The target is the 13 kDa GIY-YIG-like endonuclease from Ascovirus.

Target sequence: MADKNGWKLYMIQMVNGNIYTGASKDVERRFKMHCSGRGAKCLRGAQGLRLIWTSDETFTKSEALSLEYRLKRACDHHAKLIVSYCRPKDVRAFLSMTRKERSEMLKMKAAE

Starting nanobody sequence: EVQLVESGGGLVQAGGSLRLSCVASGITISDNDMAWYRQPPGNERDWVATILFGLLFYADSVKGRFTVSRDNAKNTLYLQMNSLEPEDTATYYCWDYVNNIWGQGTLVTVSS

Co-folded model of the target and the binder:
Amino acid sequence: MADKNGWKLYMIQMVNGNIYTGASKDVERRFKMHCSGRGAKCLRGAQGLRLIWTSDETFTKSEALSLEYRLKRACDHHAKLIVSYCRPKDVRAFLSMTRKERSEMLKMKAAE
Amino acid sequence: EVQLVESGGGLVQAGGSLRLSCVASGITISDNDMAWYRQPPGNERDWVATILFGLLFYADSVKGRFTVSRDNAKNTLYLQMNSLEPEDTATYYCWDYVNNIWGQGTLVTVSS
């Protein structure tokens, strides 16, 4: 039986430093589509795309799309960099953090 | 009250170098997540570089040419810019993530 919870969240960084957030049940295939210009409009024609994060968690499609929306709305560029470095195991917990809490989590991670 | 004041901008020929300074008051630079952004004329503000408690991240367009450093005794963040190109022309801003405070900016113009 196919895994209903096969959806993951991911982030792509463009050459100009901007970070795109997405969700897919096959991130590698979706990333290739972005690189070939067949994906998101904001990534079309862009060169040097880098896949900087894929979630360790898997989600249902509904959960993944909801979390994608929240990441796009609630995280600035800096918060997305923190996600890519810290790779939080609980995305929902990260979304509930303040700027200060995210900075403290990063400080603890950097001190390892 | 947190304040950030950038300086060191000016006119420079392509291939040249500049060092920008961001003097902080009301925070301790070594304890905070800081970033450099730039706004080219007529364009949106773009991310340049971030310092996260000693971790350094750079936009691919500036990697290898720009370096972020700190002088804790002077409470100052630096951006060393080498091998400047006309595309680097912009107003450069420093930014404090936790307090969401921007400096007023310093203009860099790179002539060919």
């Amino acid at each position: 039986m196919a895994d209903k919870n096969g959806w993951k969240l991911y982030m792509i960084q463009m050459v100009n430093g901007n970070i795109y957030t997405g969700a897919s049940k096959d991130v590698e295939r979706r990333f290739k589509m972005h690189c070939s210009g067949r994906g998101a409009k904001c990534l079309r024609g862009a060169q040097g795309l880098r896949l900087i994060w894929t979630s360790d968690e898997t989600f249902t499609k509904s959960e993944a799309l909801s979390l994608e929306y929240r990441l796009k709305r609630a995280c600035d560029h800096h918060a997305k960099l923190i996600v890519s470095y810290c790779r939080p195991k609980d995305v929902r917990a990260f979304l509930s953090m303040t700027r200060k809490e995210r900075s403290e989590m990063l400080k603890m991670k950097a001190a390892e | 009250e947190v304040q950030l004041v950038e300086s060191g901008g000016g006119l420079v020929q392509a291939g040249g170098s500049l060092r920008l300074s961001c003097v902080a008051s009301g925070i301790t630079i070594s304890d905070n997540d800081m970033a450099w952004y730039r706004q080219p004329p007529g364009n949106e503000r773009d991310w340049v570089a971030t310092i996260l408690f000693g971790l350094l991240f750079y936009a691919d367009s500036v990697k290898g040419r720009f370096t972020v450093s700190r002088d804790n005794a002077k409470n100052t963040l630096y951006l060393q810019m080498n091998s400047l190109e006309p595309e680097d022309t912009a107003t450069y801003y420093c930014w404090d993530y936790v307090n969401n405070i921007w400096g007023q900016g310093t203009l860099v113009t790179v002539s060919s």

All structures and binding changes described here are computed predictions, not experimental observations.

The first mutant, with binder edits F53R and F57L, is a far better predicted binder and becomes the baseline. F53 lay against target K107, where R53 now brings a like charge, and L57 gives up the contact with target Y85. Neither change explains the gain. It may arise elsewhere: binder Y37 gains a hydrogen bond to target H77, binder L55 reaches target L106, and binder L52 shifts from target H78 to K107.

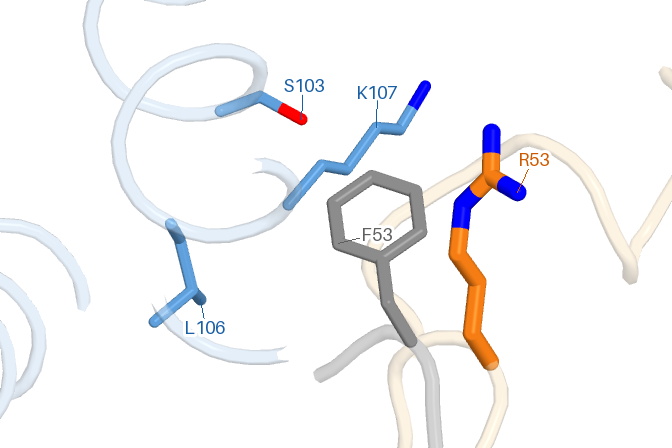
F53R near target S103, L106 and K107, with the old side chain gray, the new one orange and target residues blue. In every panel, a dashed line is a polar contact in that particular model; a bond that most other predictions lack is treated as absent in the text.

D31Q with R53V is predicted to be helpful, and both edits join the baseline. Position 31 keeps its backbone hydrogen bond to target K107, while V53 only grazes target A110. Removing the positive charge beside K107 plausibly relieves repulsion, though neither edit is tested alone.

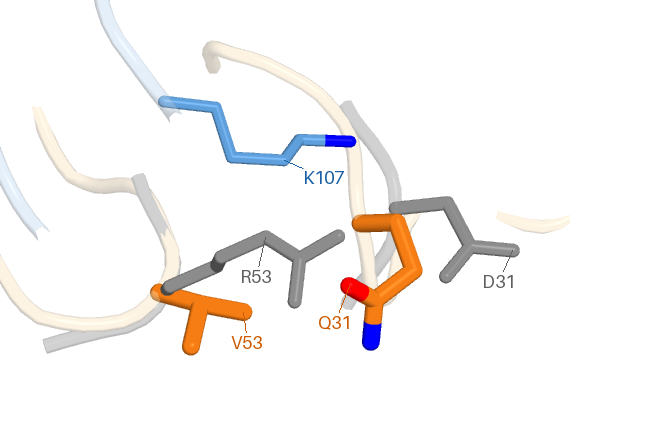
D31Q and R53V beside target K107.

Q31N with G54E is predicted to be harmless but brings no gain, so the baseline stays. The hydrogen bond to target K107 survives, as suits a backbone interaction. G54 only brushed target A110, and E54 finds no lasting partner.

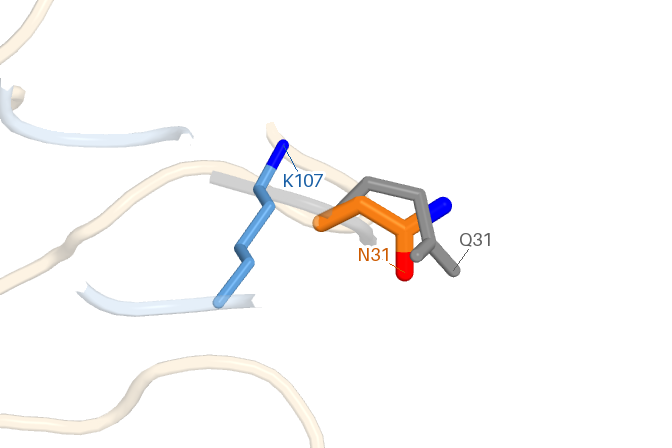
Q31N beside target K107.

For V53I with Y97T, the predicted effect is neutral, and the baseline is unchanged. I53 still skims target A110. Y97 rested against target H78, I82, R99 and S103; T97 packs only against H78, but hydrogen-bonds to it and keeps the backbone bond to R99. The new bond may offset the lost packing, including that of binder V98 against target K100.

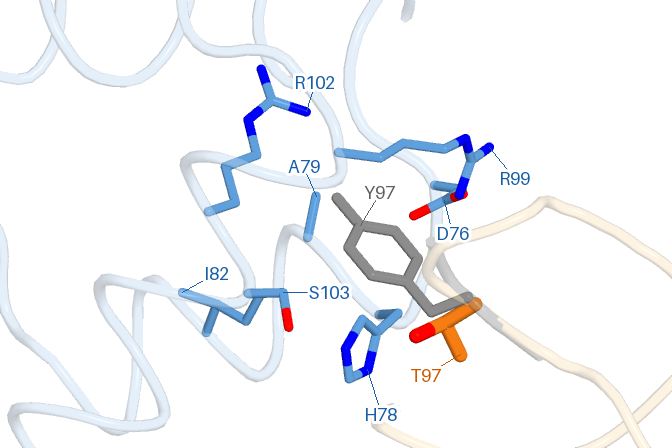
Y97T among target H78, I82, R99 and S103.

Q31K with N100Y gives a far poorer predicted binder and is dropped. Q31 bonded to target K107 through the backbone, and N100 touched target R99. The mutant cannot be placed reliably on the target, so repulsion from K107 or crowding by the tyrosine remains conjecture.

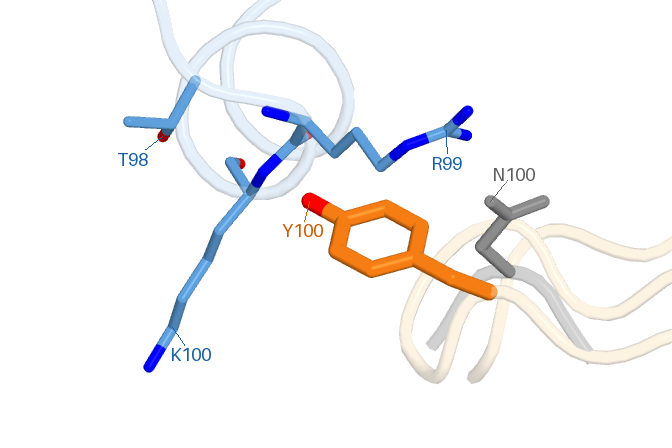
N100Y overlaid on the baseline pose, near target T98, R99 and K100.

A59L with Y97M is predicted to destabilize the complex greatly, and the baseline stands. A59 sat lightly against target V15, N16 and G17, whereas L59 presses on N16, and binder D46 loses its hydrogen bond to target N18. M97 makes backbone bonds to target H78 and R99 but packs only against H78. Crowding at the target loop and thinner packing at 97 could both contribute.

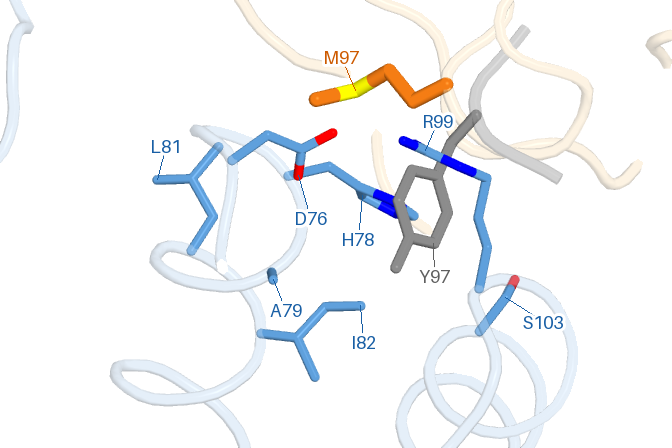
Y97M among target H78, I82, R99 and S103.

The predicted effect of Q31N with A59H is strongly negative, and neither edit is kept. N31 retains the bond to target K107. H59 leans on target N16 and hydrogen-bonds to its backbone, but binder D46 loses its contact with N16, and binder Y37 its hold on target H77. Since Q31N was tolerated earlier, the bulky histidine is the likelier cause.

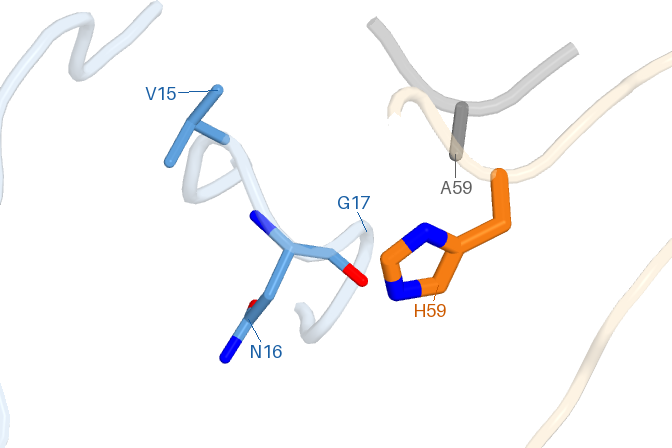
A59H beside target V15, N16 and G17.

A59L with N100L is predicted to be very harmful and is discarded. The edits replace residues that touched the target's V15–G17 loop and R99, and no dependable arrangement emerges to show new contacts. The result fits limited room at 59, though N100L may share the blame.

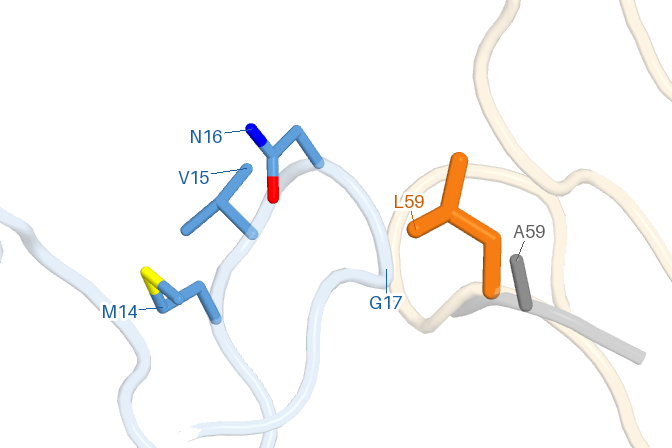
A59L beside target M14, V15, N16 and G17.

The mutant carrying L55M and A59G is a much poorer predicted binder and is set aside. M55 keeps target Y85 but loses L106. G59 retains only a faint contact with target V15, and binder D46 parts from target N16 and N18. Shrinking 59 may therefore be no better than enlarging it, although the lost packing at 55 could also matter.

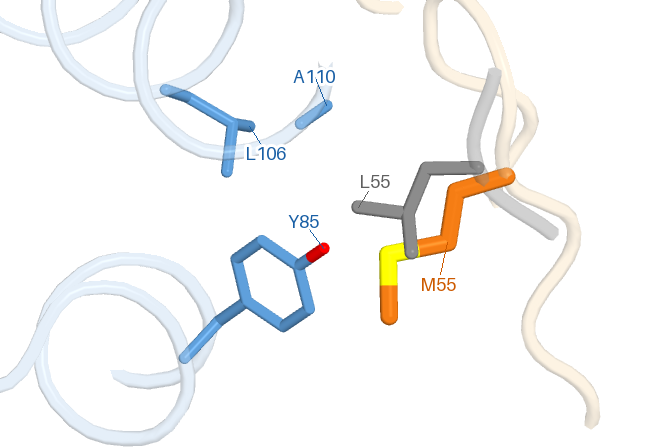
L55M near target Y85, L106 and A110.

D33T with Y97G has a strongly negative predicted effect, leaving the baseline in place. D33 hydrogen-bonded to target H78 and S103, which Y97 also touched. The mutant's placement is too uncertain to read, but removing both the carboxylate and the ring plausibly leaves this patch unsupported.

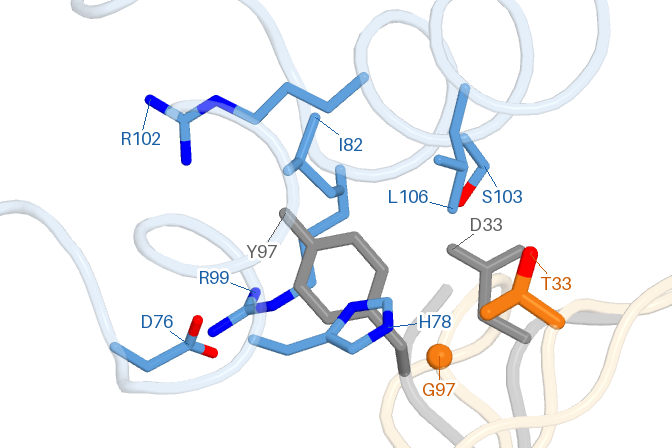
Y97G and D33T around target H78, I82, R99 and S103.

A59F with V98I is predicted to destabilize the complex severely and is not retained. F59 makes fuller contact with target V15, N16 and G17, yet binder W47 loses G17 and binder D46 its bond to target N18. Position 98 moves from target K100 to S103, where binder D33 loses packing. The larger side chains may gain contacts at their neighbours' expense.

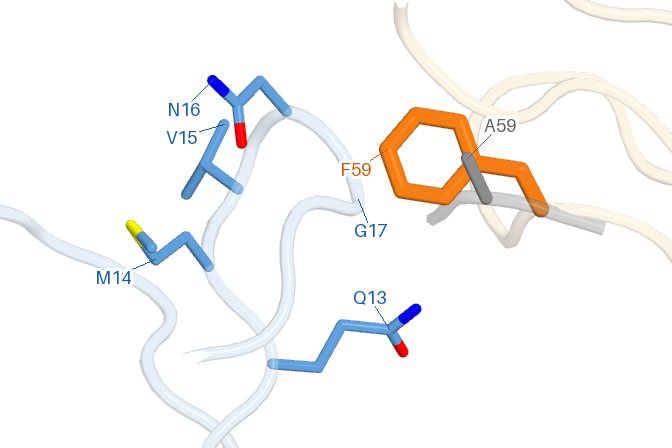
A59F beside target V15, N16 and G17.

With D33P and Y97F, the nanobody is a far poorer predicted binder, so the baseline holds. F97 preserves most of the tyrosine's contacts, trading target S103 for R102. P33 touches S103 but loses the hydrogen bonds to it and to target H78, and binder D60 separates from target V15. Proline, rigid and nonpolar, seems the likelier cause.

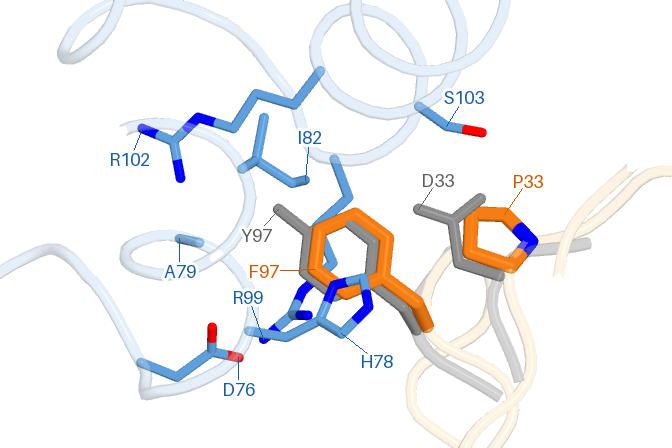
Y97F and D33P around target H78, I82, R99, R102 and S103.

D33N with G54V is predicted to be highly harmful and is dropped. N33 keeps the hydrogen bond to target S103 but loses the one to H78, while V54, like glycine, just brushes target A110. Binder Y37 and D46 also lose contacts. H78 may prefer a carboxylate partner, or valine may strain a loop that suits glycine.

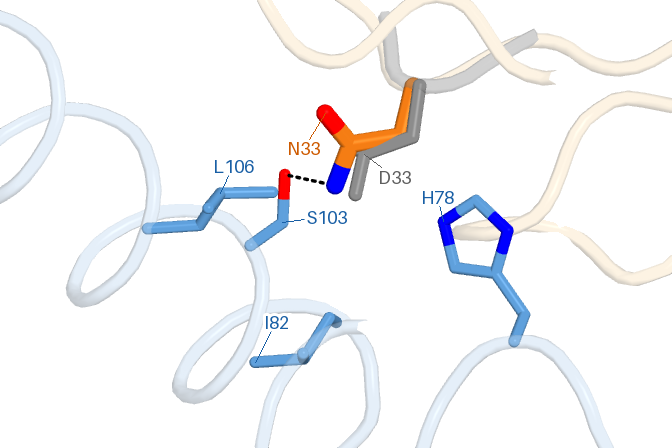
D33N near target H78, I82, S103 and L106.

For T50N with N100I, the predicted effect is strongly negative, and neither edit carries forward. T50 lightly touched target H78 and L81, and N100 lay against target R99. With no trustworthy model of the mutant complex, contacts cannot explain the loss.

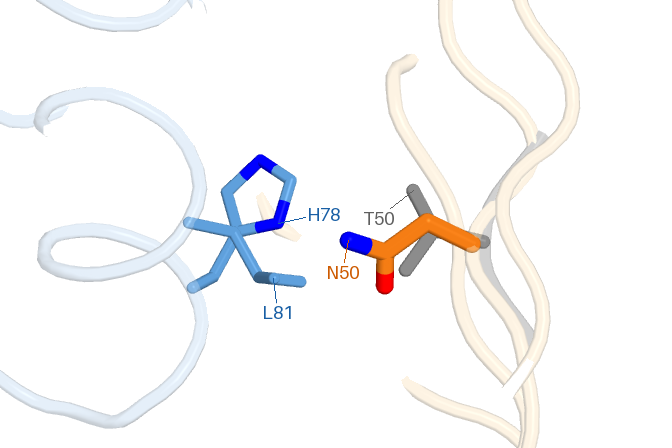
T50N overlaid on the baseline pose, near target H78 and L81.

L55R with Y97W makes a poorer predicted binder and is not adopted. W97 adds contacts with target D76, A79 and R102, including a hydrogen bond to D76, but leaves S103. R55 keeps target Y85 and loses L106. A charged side chain probably suits that hydrophobic patch less well, and lost packing at binder D33, Y37 and D46 may add to the cost.

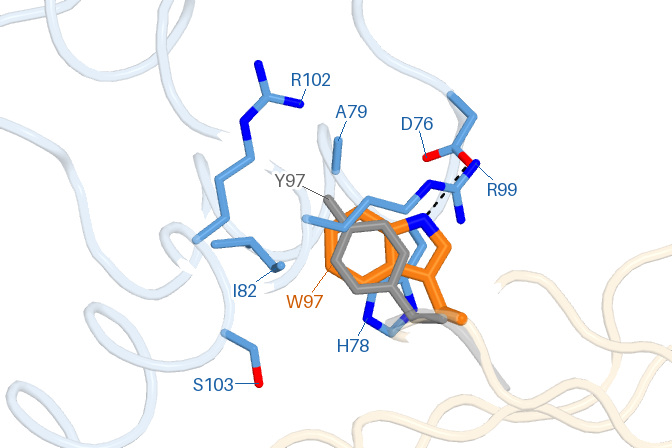
Y97W among target D76, H78, A79, I82, R99 and R102.

L55F with V98I is predicted to be very harmful, and the baseline remains. F55 keeps target Y85 and L106 and adds A110, while I98 still meets target K100. The only contact lost is the packing of binder D33 against target S103, which hardly explains so large a drop.

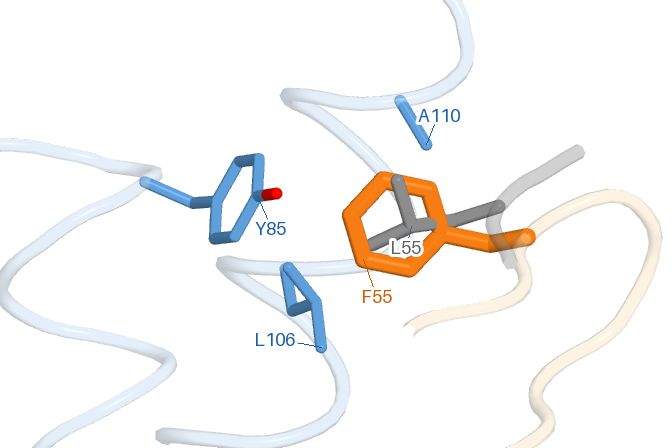
L55F near target Y85, L106 and A110.

Combining D33N and Y97T is predicted to destabilize the complex greatly, so both are discarded. The original residues both engaged target H78 and S103, and their replacements cannot be located with confidence. Y97T was tolerated earlier, which points to D33N or to the combination.

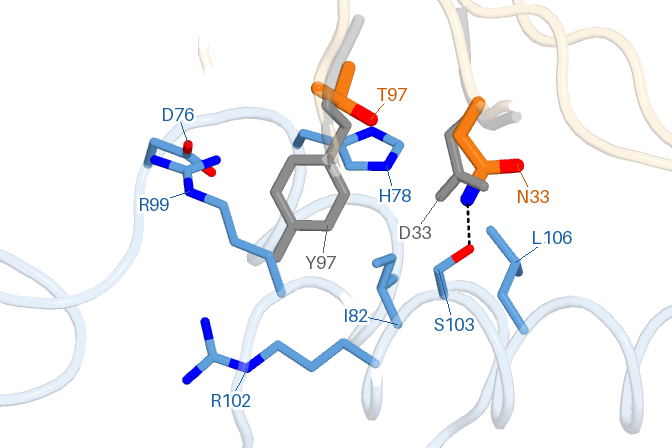
Y97T and D33N around target H78, I82, R99 and S103.

T50D with V98G yields a much poorer predicted binder and is set aside. No reliable binding geometry results. Aspartate might bury a charge near target L81, which T50 skimmed, and glycine removes the side chain that met target K100.

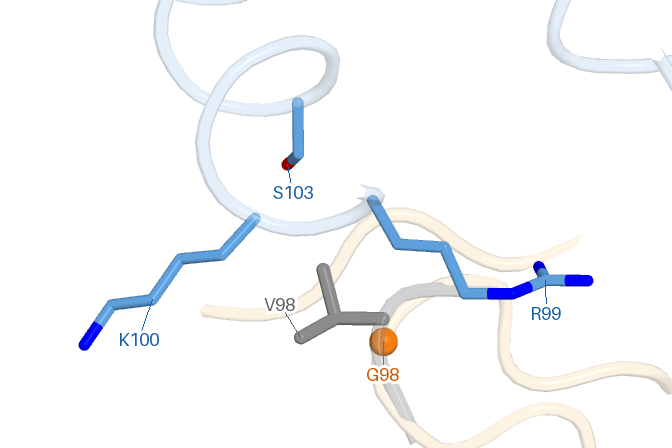
V98G overlaid on the baseline pose, near target R99, K100 and S103.

The predicted effect of T50S with V98Y is strongly negative, and the baseline is kept. S50 preserves the faint contacts with target H78 and L81. Y98 keeps target K100 and extends to S103, while binder D33 and Y97 both lose their packing against that serine. The new ring may displace them, though a cost from T50S is not excluded.

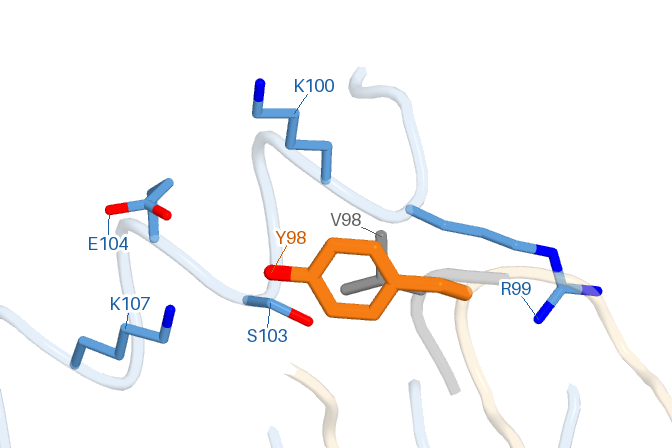
V98Y near target R99, K100, S103, E104 and K107.

The best design overall is the second mutant, a far better predicted binder than the start, from which it differs by D31Q, F53V and F57L.

Its sequence: EVQLVESGGGLVQAGGSLRLSCVASGITISQNDMAWYRQPPGNERDWVATILVGLLLYADSVKGRFTVSRDNAKNTLYLQMNSLEPEDTATYYCWDYVNNIWGQGTLVTVSS

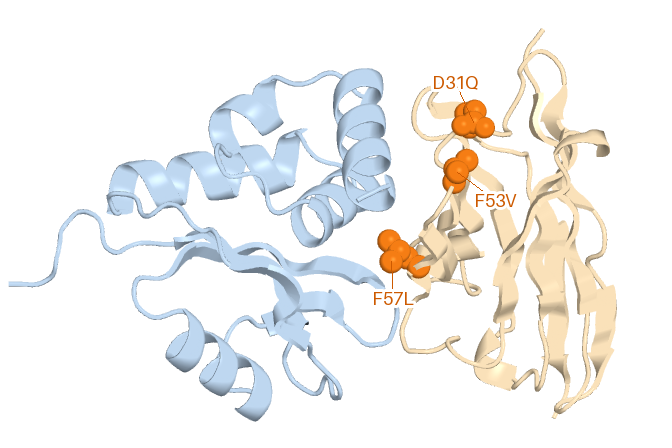
The whole final complex, with the target pale blue, the binder pale orange and the side chains that differ from the start as orange spheres.

The predictions favor a binder that holds target H78 and S103 with an aspartate at 33, supported by binder W95 and Y97, although threonine at 97 is tolerated in one pairing. Leucines at 52 and 55 cover target Y85, L106 and K107, while binder V98 and N100 meet target K100 and R99. The framework carries the rest: binder Y37 and W47 engage target H77, binder D46, D60 and S61 hold the target's V15–N18 stretch, and D60 forms a salt bridge with target R50.

They also favor an uncharged aliphatic residue at binder 53, near the positive target K107, and alanine at binder 59. Position 31 bonds through the backbone and accepts either glutamine or asparagine. Every mutant altering binder D33, T50, L55, A59, V98 or N100 is a poorer predicted binder, although paired edits leave the individual blame uncertain. The changes to avoid appear to be removing the carboxylate at 33 and adding bulk at 55, 59 or 98, where new contacts tend to come with the loss of existing ones.